# Mutating an antibody Fv against a desulfoferrodoxin domain protein

The target was the desulfoferrodoxin ferrous iron-binding domain-containing protein from a Lentisphaerota bacterium.

Target sequence: MKNHVRELYKCPKCNLAVEIASACGCEEPCMRCCGEKLVPVKANTVDAALEKHVPHVERVDDKLIVQIGSEPHPMTGAHHIVWIEVVGGAWSLRKYLTEDEKPCGEFKLCCSCKEKVKVRAYCNLHGLWEKEI

Starting Fv sequence: VH: EVQLQESGPSLVKPSQTLSLTCSVTGDSVGSEDWSWIRKFPGNKLEYMGYIKYDGKTFYHPSLKSRISITRDTSKNQHYLQLSSVTTEDTATYYCANRELEYWGEGTLVTVSA VL: DIVLTQSPATLSVTPGDSVSLSCRASQSVFMYLHWYQQKSHESPRLLIKYATKLESGIPSRFSGSGSGTDFTLSINSVETEDFGMYFCQQDVTKAQTFGGGTKLEIK

Here is the predicted structure of the unmutated complex.
């Protein structure tokens, strides 16, 4: 099972999450935490409120207007959106959040960026959520 | 039901420190975040800042050098101090929770020589 | 600071009329725009949270719409108890701000 750039893996016992910055050709990643193999984090697979986790995105001119959920998501130390990211073909923009911030942001794209992009959000309790636009 | 009540002097001289108390009933001051807001003559509302459940604060940048928000969880109260006041600080002062869902009755403070 | 511009400043109506109050933000506030009513000698009362969510106990004649920078509070069939000041407020940033208000008054 090969890994790919931007794929997430998490520890099944603690809150550690890692992201692949440079992929390898190995069949299985040898990443471990707490004595356990890290497990892949697949987007949109956790049974949790879709209305609070799936990115809500509007494209206005050269900007993406992104908020995480059509309904407000909690932003507390125990439960919050860790980051929001816009992923293009050869680039990405990521905004990290504190518990005192709202899970939203404006992302400026170039004028020629009518390509599809993927908007991702990572919830510390409910994992990875994404939407392609 | 959460209730909030402001108390303190109604008249303060310029250059002095304005000090107000918010007394809370129906909730614990130590378990929630609390805000101060003021309303100037002419119906202009200004958000002043908050204190979090863990004691951390945020102050509006326009007030940052003059404002202090503190709390006493044993008395179930939180406090506003605004230093070096001028007549432009004359306003009705409200306390509220951070989400501005529950407001106190407000107290008019006049800054006059 | 994010500036919230409310219009009109004053709206004179007869009970039974339907009205819309505007709030425009200088930059996107996403869904984090809230509406308050303040009557004479009272504290502000939360009407609408997150642009569209009617607070418990608020009459259904009130509704909110919009997102981003343009927001509307609608009152369907104004009642005499509705006259007073209406404020929008954003909390998308820690430096929260209020609009200048719209006075709803009897014609």
């Amino acid at each position: 099972m090969k890994n790919h750039v931007r794929e997430l893996y998490k520890c099944p016992k603690c809150n550690l999450a890692v992201e692949i910055a440079s992929a390898c050709g190995c069949e299985e990643p040898c990443m471990r935490c707490c004595g356990e193999k890290l497990v892949p984090v697949k987007a949109n697979t956790v049974d949790a409120a879709l209305e609070k986790h799936v990115p809500h995105v509007e494209r206005v001119d050269d900007k993406l207007i992104v908020q995480i959920g059509s309904e407000p998501h909690p932003m507390t130390g125990a439960h919050h959106i860790v980051w929001i990211e816009v992923v293009g073909g050869a680039w990405s923009l990521r905004k990290y959040l504190t518990e005192d911030e709202k899970p939203c942001g404006e992302f400026k794209l170039c004028c020629s960026c009518k390509e599809k992009v993927k908007v991702r959000a990572y919830c510390n309790l409910h994992g990875l959520w994404e939407k392609e636009i | 039901e959460v209730q909030l009540q402001e108390s303190g002097p109604s008249l303060v001289k310029p250059s002095q420190t304005l000090s107000l108390t918010c007394s809370v009933t129906g909730d614990s001051v130590g378990s929630e975040d609390w805000s101060w807001i003021r309303k100037f003559p002419g119906n202009k509302l200004e958000y002043m800042g908050y204190i979090k459940y863990d004691g951390k604060t945020f102050y509006h940048p326009s007030l940052k050098s003059r404002i202090s928000i503190t709390r006493d969880t044993s008395k179930n109260q939180h406090y506003l101090q605004l230093s070096s006041v001028t007549t432009e600080d004359t306003a009705t002062y409200y306390c509220a929770n951070r989400e501005l869902e529950y407001w106190g009755e407000g107290t008019l403070v006049t800054v006059s020589a | 600071d994010i500036v919230l511009t409310q219009s009109p400043a004053t709206l004179s109506v007869t009970p039974g009329d339907s009205v819309s109050l505007s709030c425009r933000a200088s930059q996107s506030v996403f869904m984090y725009l809230h509406w308050y009513q303040q009557k004479s000698h009272e504290s502000p009362r939360l009407l609408i949270k997150y642009a569209t969510k009617l607070e418990s106990g608020i009459p259904s004649r009130f509704s909110g719409s919009g997102s981003g920078t343009d927001f509307t509070l609608s009152i369907n069939s104004v009642e005499t108890e509705d006259f007073g000041m209406y404020f929008c407020q954003q909390d998308v940033t820690k430096a929260q701000t209020f609009g200048g208000g719209t006075k709803l008054e009897i014609k």

All structures and all effects on binding described here were computed rather than measured.

## Light-chain position 32 and the target's 99–104 segment

The first design, heavy-chain Y50→L with light-chain Y32→L (numbered sequentially along each chain), was predicted to bind far less tightly than the starting Fv, which remained the parent sequence. Light-chain Y32 in CDR-L1 had rested against target K102 and C104, whereas heavy-chain Y50 in CDR-H2 only grazed target D100. The mutant could not be placed reliably on the target. Losing the more engaged light-chain ring was the likelier cause, although the mutations were not separated.

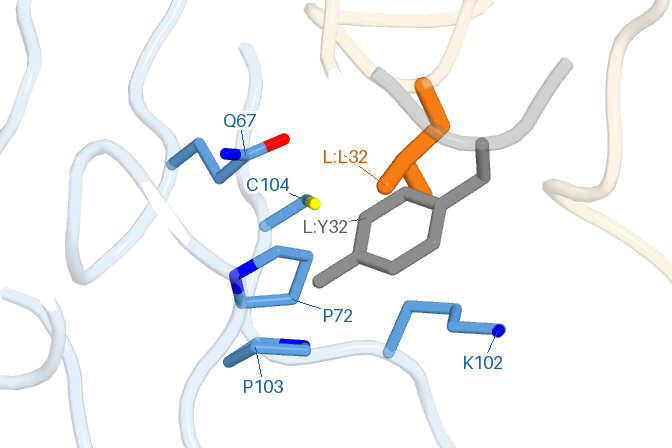
Light-chain Y32→L near target P72, K102 and C104, with the old side chain gray, the new one orange and the target's residues blue. Only one of the repeated predictions is pictured each time, with dashes for its possible hydrogen bonds; only those that persist from model to model count as bonds in the text.

Light-chain Y32→E/K94→Y made for a much worse predicted binder, again without a dependable binding geometry. K94 in CDR-L3 had lain against target D100. Besides removing the ring at position 32, the pair made the Fv more negative, which probably suited the target's acidic E99 and D100 poorly.

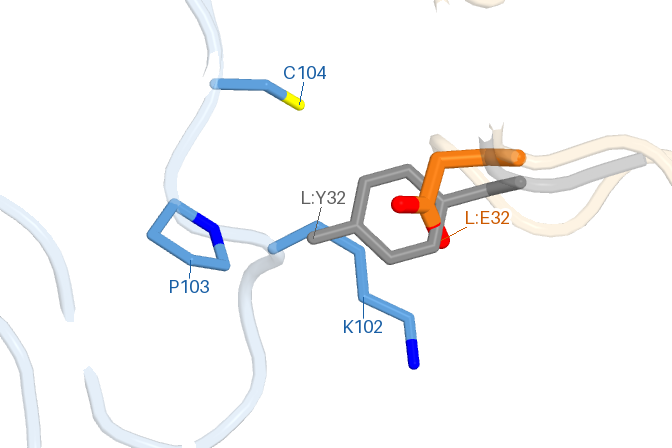
Light-chain Y32→E, overlaid on the parent's pose beside target K102, P103 and C104.

Heavy-chain K52→N/R98→K with light-chain F30→S/Y32→V sharply lowered predicted binding, and no trustworthy complex emerged. Heavy-chain K52 in CDR-H2 had formed salt bridges with target E99 and D100, and R98 in CDR-H3 with D100. Light-chain F30 had covered target strand residues I65, V66, C104 and G105. Charge pairing and aromatic packing were disturbed together, so neither could be singled out.

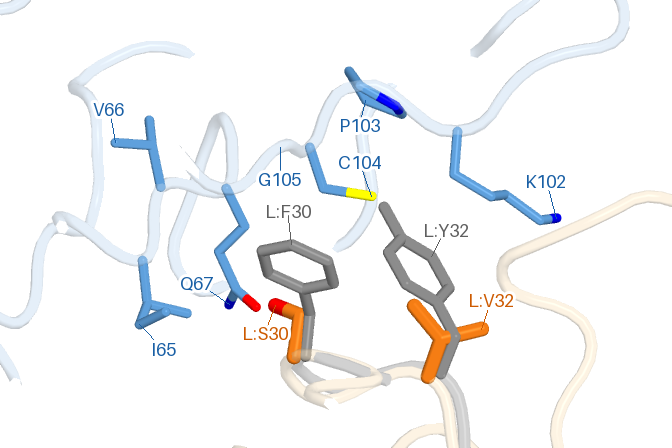
Light-chain F30→S/Y32→V, overlaid on the parent's pose near target I65, V66, K102, C104 and G105.

## The target's strands and the charges around K102

Light-chain S28→R/D91→Y was a predicted improvement and became the parent sequence. In CDR-L1, S28 had scarcely reached target E106, but the longer arginine formed a salt bridge with it and lay along target I65. In CDR-L3, Y91 packed against target K102 in place of the aspartate's salt bridge, and heavy-chain E99 took over as that lysine's charged partner. Heavy-chain Y53 also gained contact with target E99, and light-chain M31 with target S70. Either mutation, or both, could have supplied the benefit.

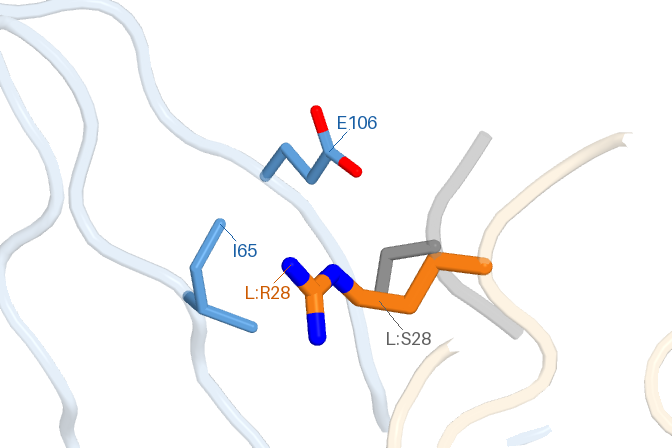
Light-chain S28→R with target I65 and E106.

Heavy-chain R98→F with light-chain Y32→F gave a large loss in predicted affinity. Light-chain F32 kept the tyrosine's contacts and added target P72 and P103. Heavy-chain F98, however, gave up the salt bridge to target D100 and merely brushed K102. Target E99 also lost its salt bridge to heavy-chain K52 and its hydrogen bond and packing with heavy-chain Y53. This loosening of the acidic loop implicated the missing arginine, without excluding a role for the tyrosine hydroxyl.

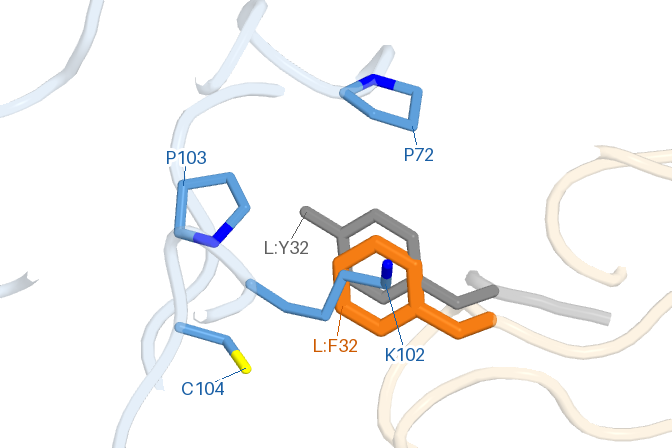
Light-chain Y32→F with target P72, K102, P103 and C104.

The design combining heavy-chain E99→V with light-chain F30→V/Y50→K/V92→G was expected to bind far less tightly than the parent sequence, and its position on the target was uncertain. It removed the heavy-chain charge paired with target K102 and the light-chain valine that touched the same lysine. It also replaced the light-chain rings of F30, over the target's strands, and Y50, in CDR-L2 against target P72. Any of these losses could have mattered.

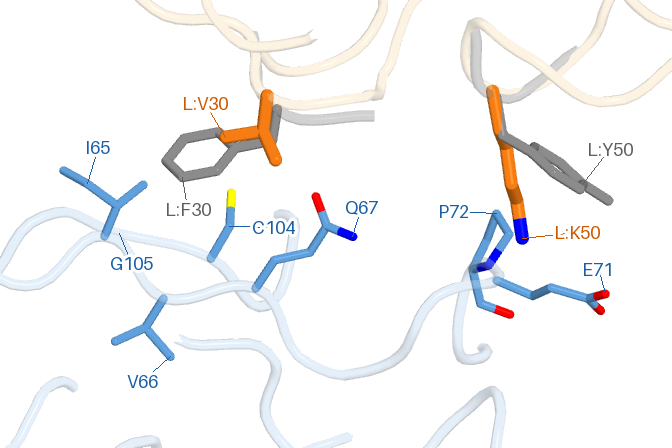
Light-chain F30→V/Y50→K, overlaid on the parent's pose near target I65, Q67, E71, P72 and C104.

Light-chain F30→H/M31→V made for a much worse modelled binder. Where F30 had spanned target I65, Q67, C104 and G105, the smaller, more polar histidine reached only C104. V31 still touched target Q67 and P72, but lacked M31's backbone hydrogen bond to Q67 and its contacts with S70 and E71. Reduced coverage at both positions plausibly outweighed a new contact between light-chain Y32 and target P72.

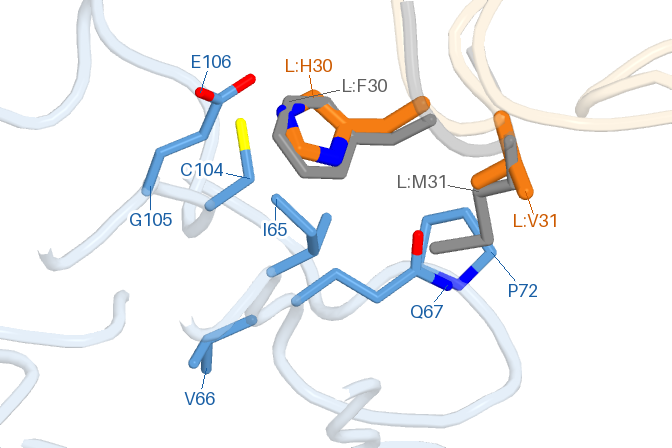
Light-chain F30→H/M31→V near target I65, Q67, P72, C104 and G105.

Light-chain Y32→W/K94→Q kept predicted binding roughly steady and was not adopted. Tryptophan retained target K102 and C104 and added Q67 and P103, while Q94 still met target D100. Meanwhile, heavy-chain Y53 released target E99, and heavy-chain E99 lost its salt bridge to target K102. A larger ring therefore seemed tolerable, with its extra packing perhaps offset by the heavy-chain losses.

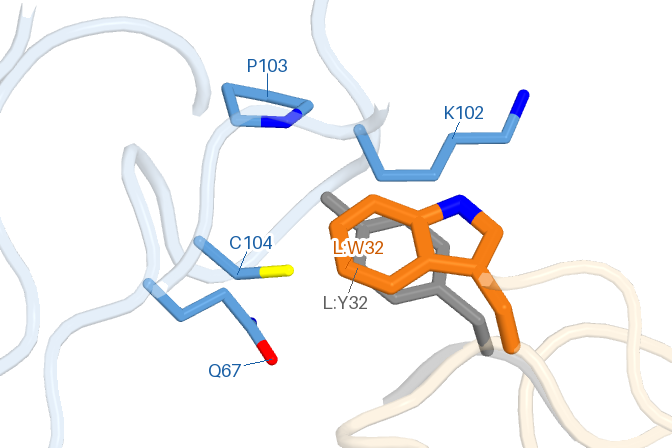
Light-chain Y32→W with target Q67, K102, P103 and C104.

## Around target Q67, P72 and the acidic loop

Light-chain L33→F/Y50→N was a computed improvement, and both mutations entered the parent sequence. Neither leucine nor phenylalanine at CDR-L1 position 33 made a persistent target contact, and N50 lay against target P72 as the tyrosine had. The contacts did not explain the gain, although an indirect effect on loop shape was possible.

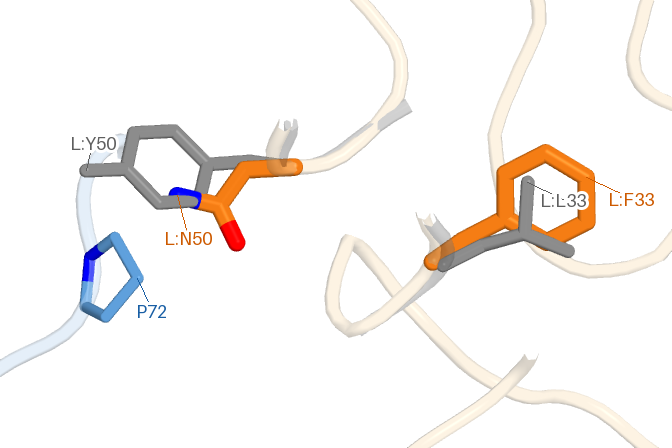
Light-chain L33→F/Y50→N with target P72.

Heavy-chain D54→N with light-chain M31→I made no real difference to predicted affinity and was set aside. The neutral asparagine removed a CDR-H2 negative charge close to target E99 but formed no lasting contact. Light-chain I31 preserved the backbone hydrogen bond to target Q67 and the packing against Q67, E71 and P72, losing only S70.

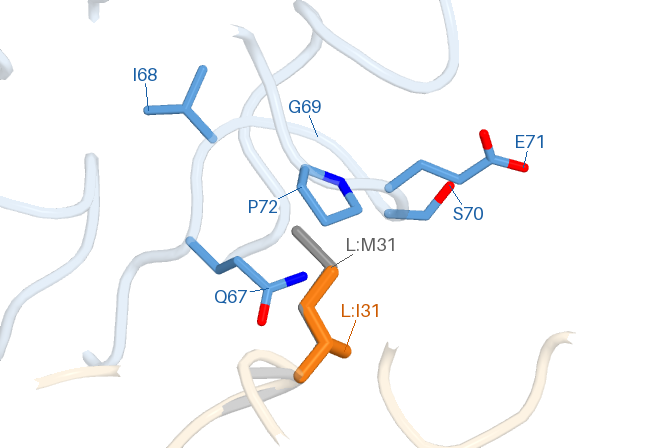
Light-chain M31→I beside target residues Q67 through P72.

Light-chain M31→I/A51→I was predicted to bind about as tightly as the parent sequence, which was retained. I31 held target Q67 and P72, including the backbone hydrogen bond, but touched neither S70 nor E71, suggesting that those contacts were dispensable. Position 51 in CDR-L2 had no stable target contact before or after.

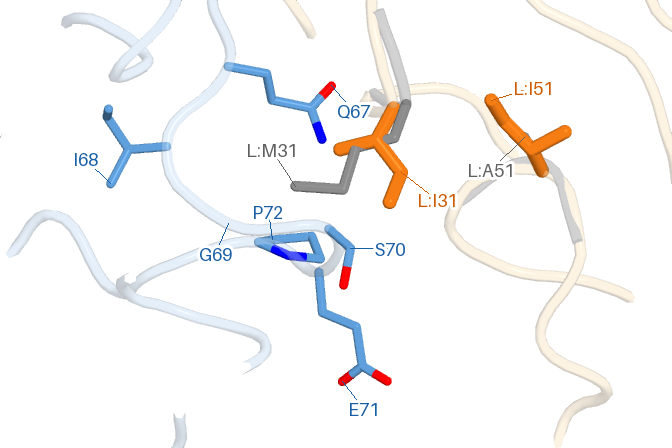
Light-chain M31→I/A51→I with target residues Q67 through P72.

Light-chain V29→T/M31→I made for an essentially unchanged predicted binder and was not carried forward. Threonine is a polar near-match for valine in shape, and neither engaged the target consistently from this CDR-L1 position. I31 again kept the hydrogen bond and lay against target Q67, E71 and P72.

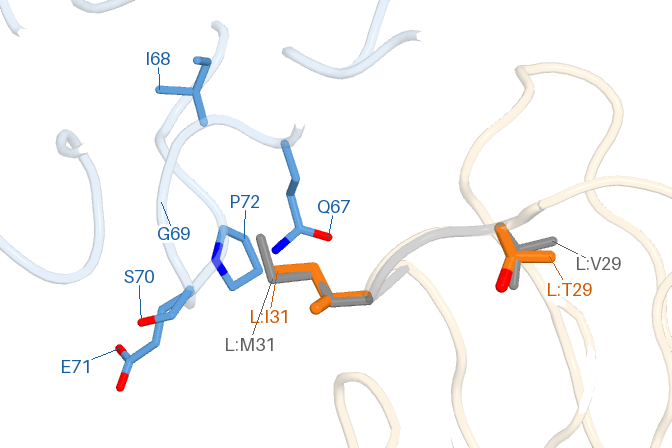
Light-chain V29→T/M31→I with target residues Q67 through P72.

Light-chain M31→N/Y32→E greatly lowered computed binding and left no credible docking arrangement. A short polar side chain replaced the methionine lying against target Q67 and S70 to P72, and an acid replaced the ring against K102 and C104. As in the earlier Y32→E design, possible attraction to target K102 apparently could not make up for lost packing.

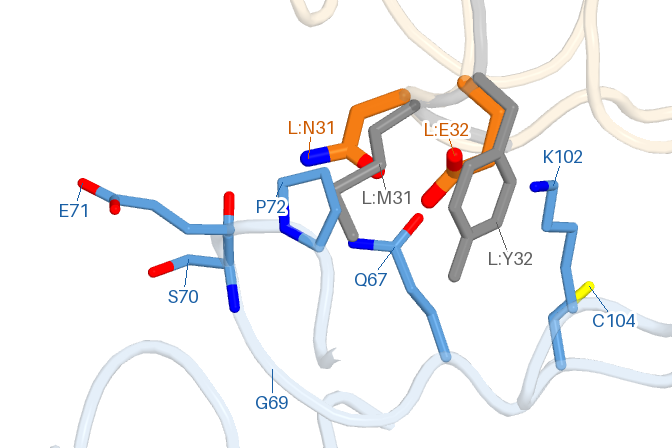
Light-chain M31→N/Y32→E, overlaid on the parent's pose near target Q67, S70, E71, P72, K102 and C104.

Heavy-chain D54→N with light-chain M31→I/A51→I/K94→W was a predicted improvement and was adopted. As before, heavy-chain N54 removed the like charge near target E99, light-chain I31 held target Q67 and P72, and I51 made no regular contact. Light-chain W94 only skimmed target D100, where the lysine had packed, but heavy-chain F58 and R98 now pressed against that aspartate. K94→W was the only previously untried mutation and may have helped the heavy chain settle there. The other three had never been combined on their own, however, so the gain belonged to the set.

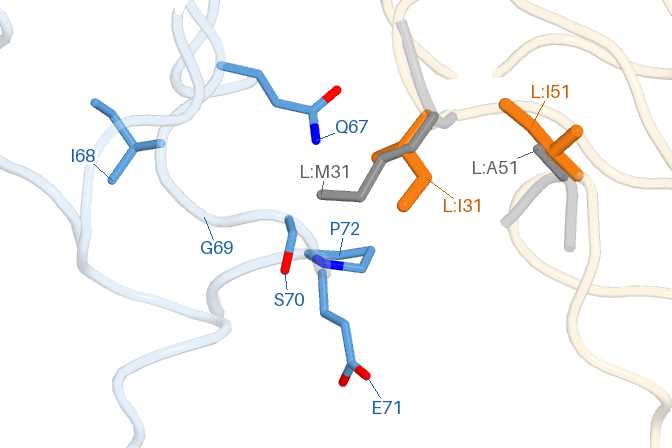
Light-chain M31→I/A51→I alongside the target segment from Q67 to P72.

## The assembled interface

This last design was the best overall, with a confidently modelled interface and far better predicted binding than the starting Fv. It carried heavy-chain D54→N and light-chain S28→R/M31→I/L33→F/Y50→N/A51→I/D91→Y/K94→W.

Final Fv sequence: VH: EVQLQESGPSLVKPSQTLSLTCSVTGDSVGSEDWSWIRKFPGNKLEYMGYIKYNGKTFYHPSLKSRISITRDTSKNQHYLQLSSVTTEDTATYYCANRELEYWGEGTLVTVSA VL: DIVLTQSPATLSVTPGDSVSLSCRASQRVFIYFHWYQQKSHESPRLLIKNITKLESGIPSRFSGSGSGTDFTLSINSVETEDFGMYFCQQYVTWAQTFGGGTKLEIK

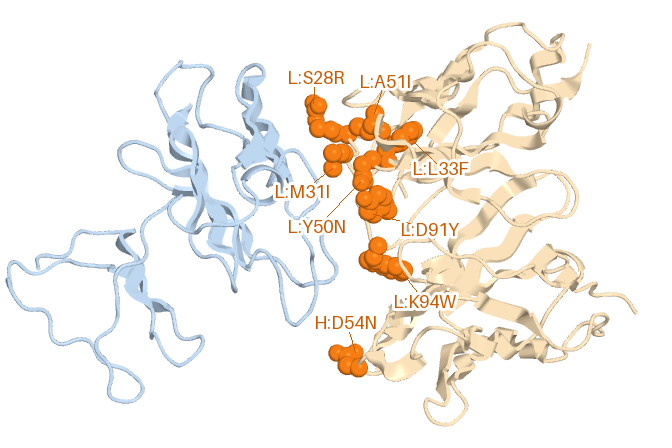
The whole final complex, with the target pale blue, the Fv pale orange and side chains that differ from the start as orange spheres.

The predictions favored a heavy chain that complemented the target's charged loop: positive K52 and R98 for salt bridges to the E99–D100 pair, Y53 and Y50 for hydrogen bonds to those acids, aromatic F58 against D100, and its own acidic E99 opposite target K102.

On the light chain, they favored a long cation at 28 for target I65 and E106, phenylalanine at 30 over the strands, and methionine or isoleucine at 31 with the backbone hydrogen bond to target Q67 intact. Aromatic rings at 32 and 91 suited target K102, while asparagine at 50, introduced with F33, sufficed against target P72.

The changes to avoid were non-aromatic residues at light-chain 32, smaller or more polar residues at light-chain 30, and loss of the heavy-chain salt bridges. Each accompanied large predicted losses, though always alongside other mutations, so their individual costs remained an inference.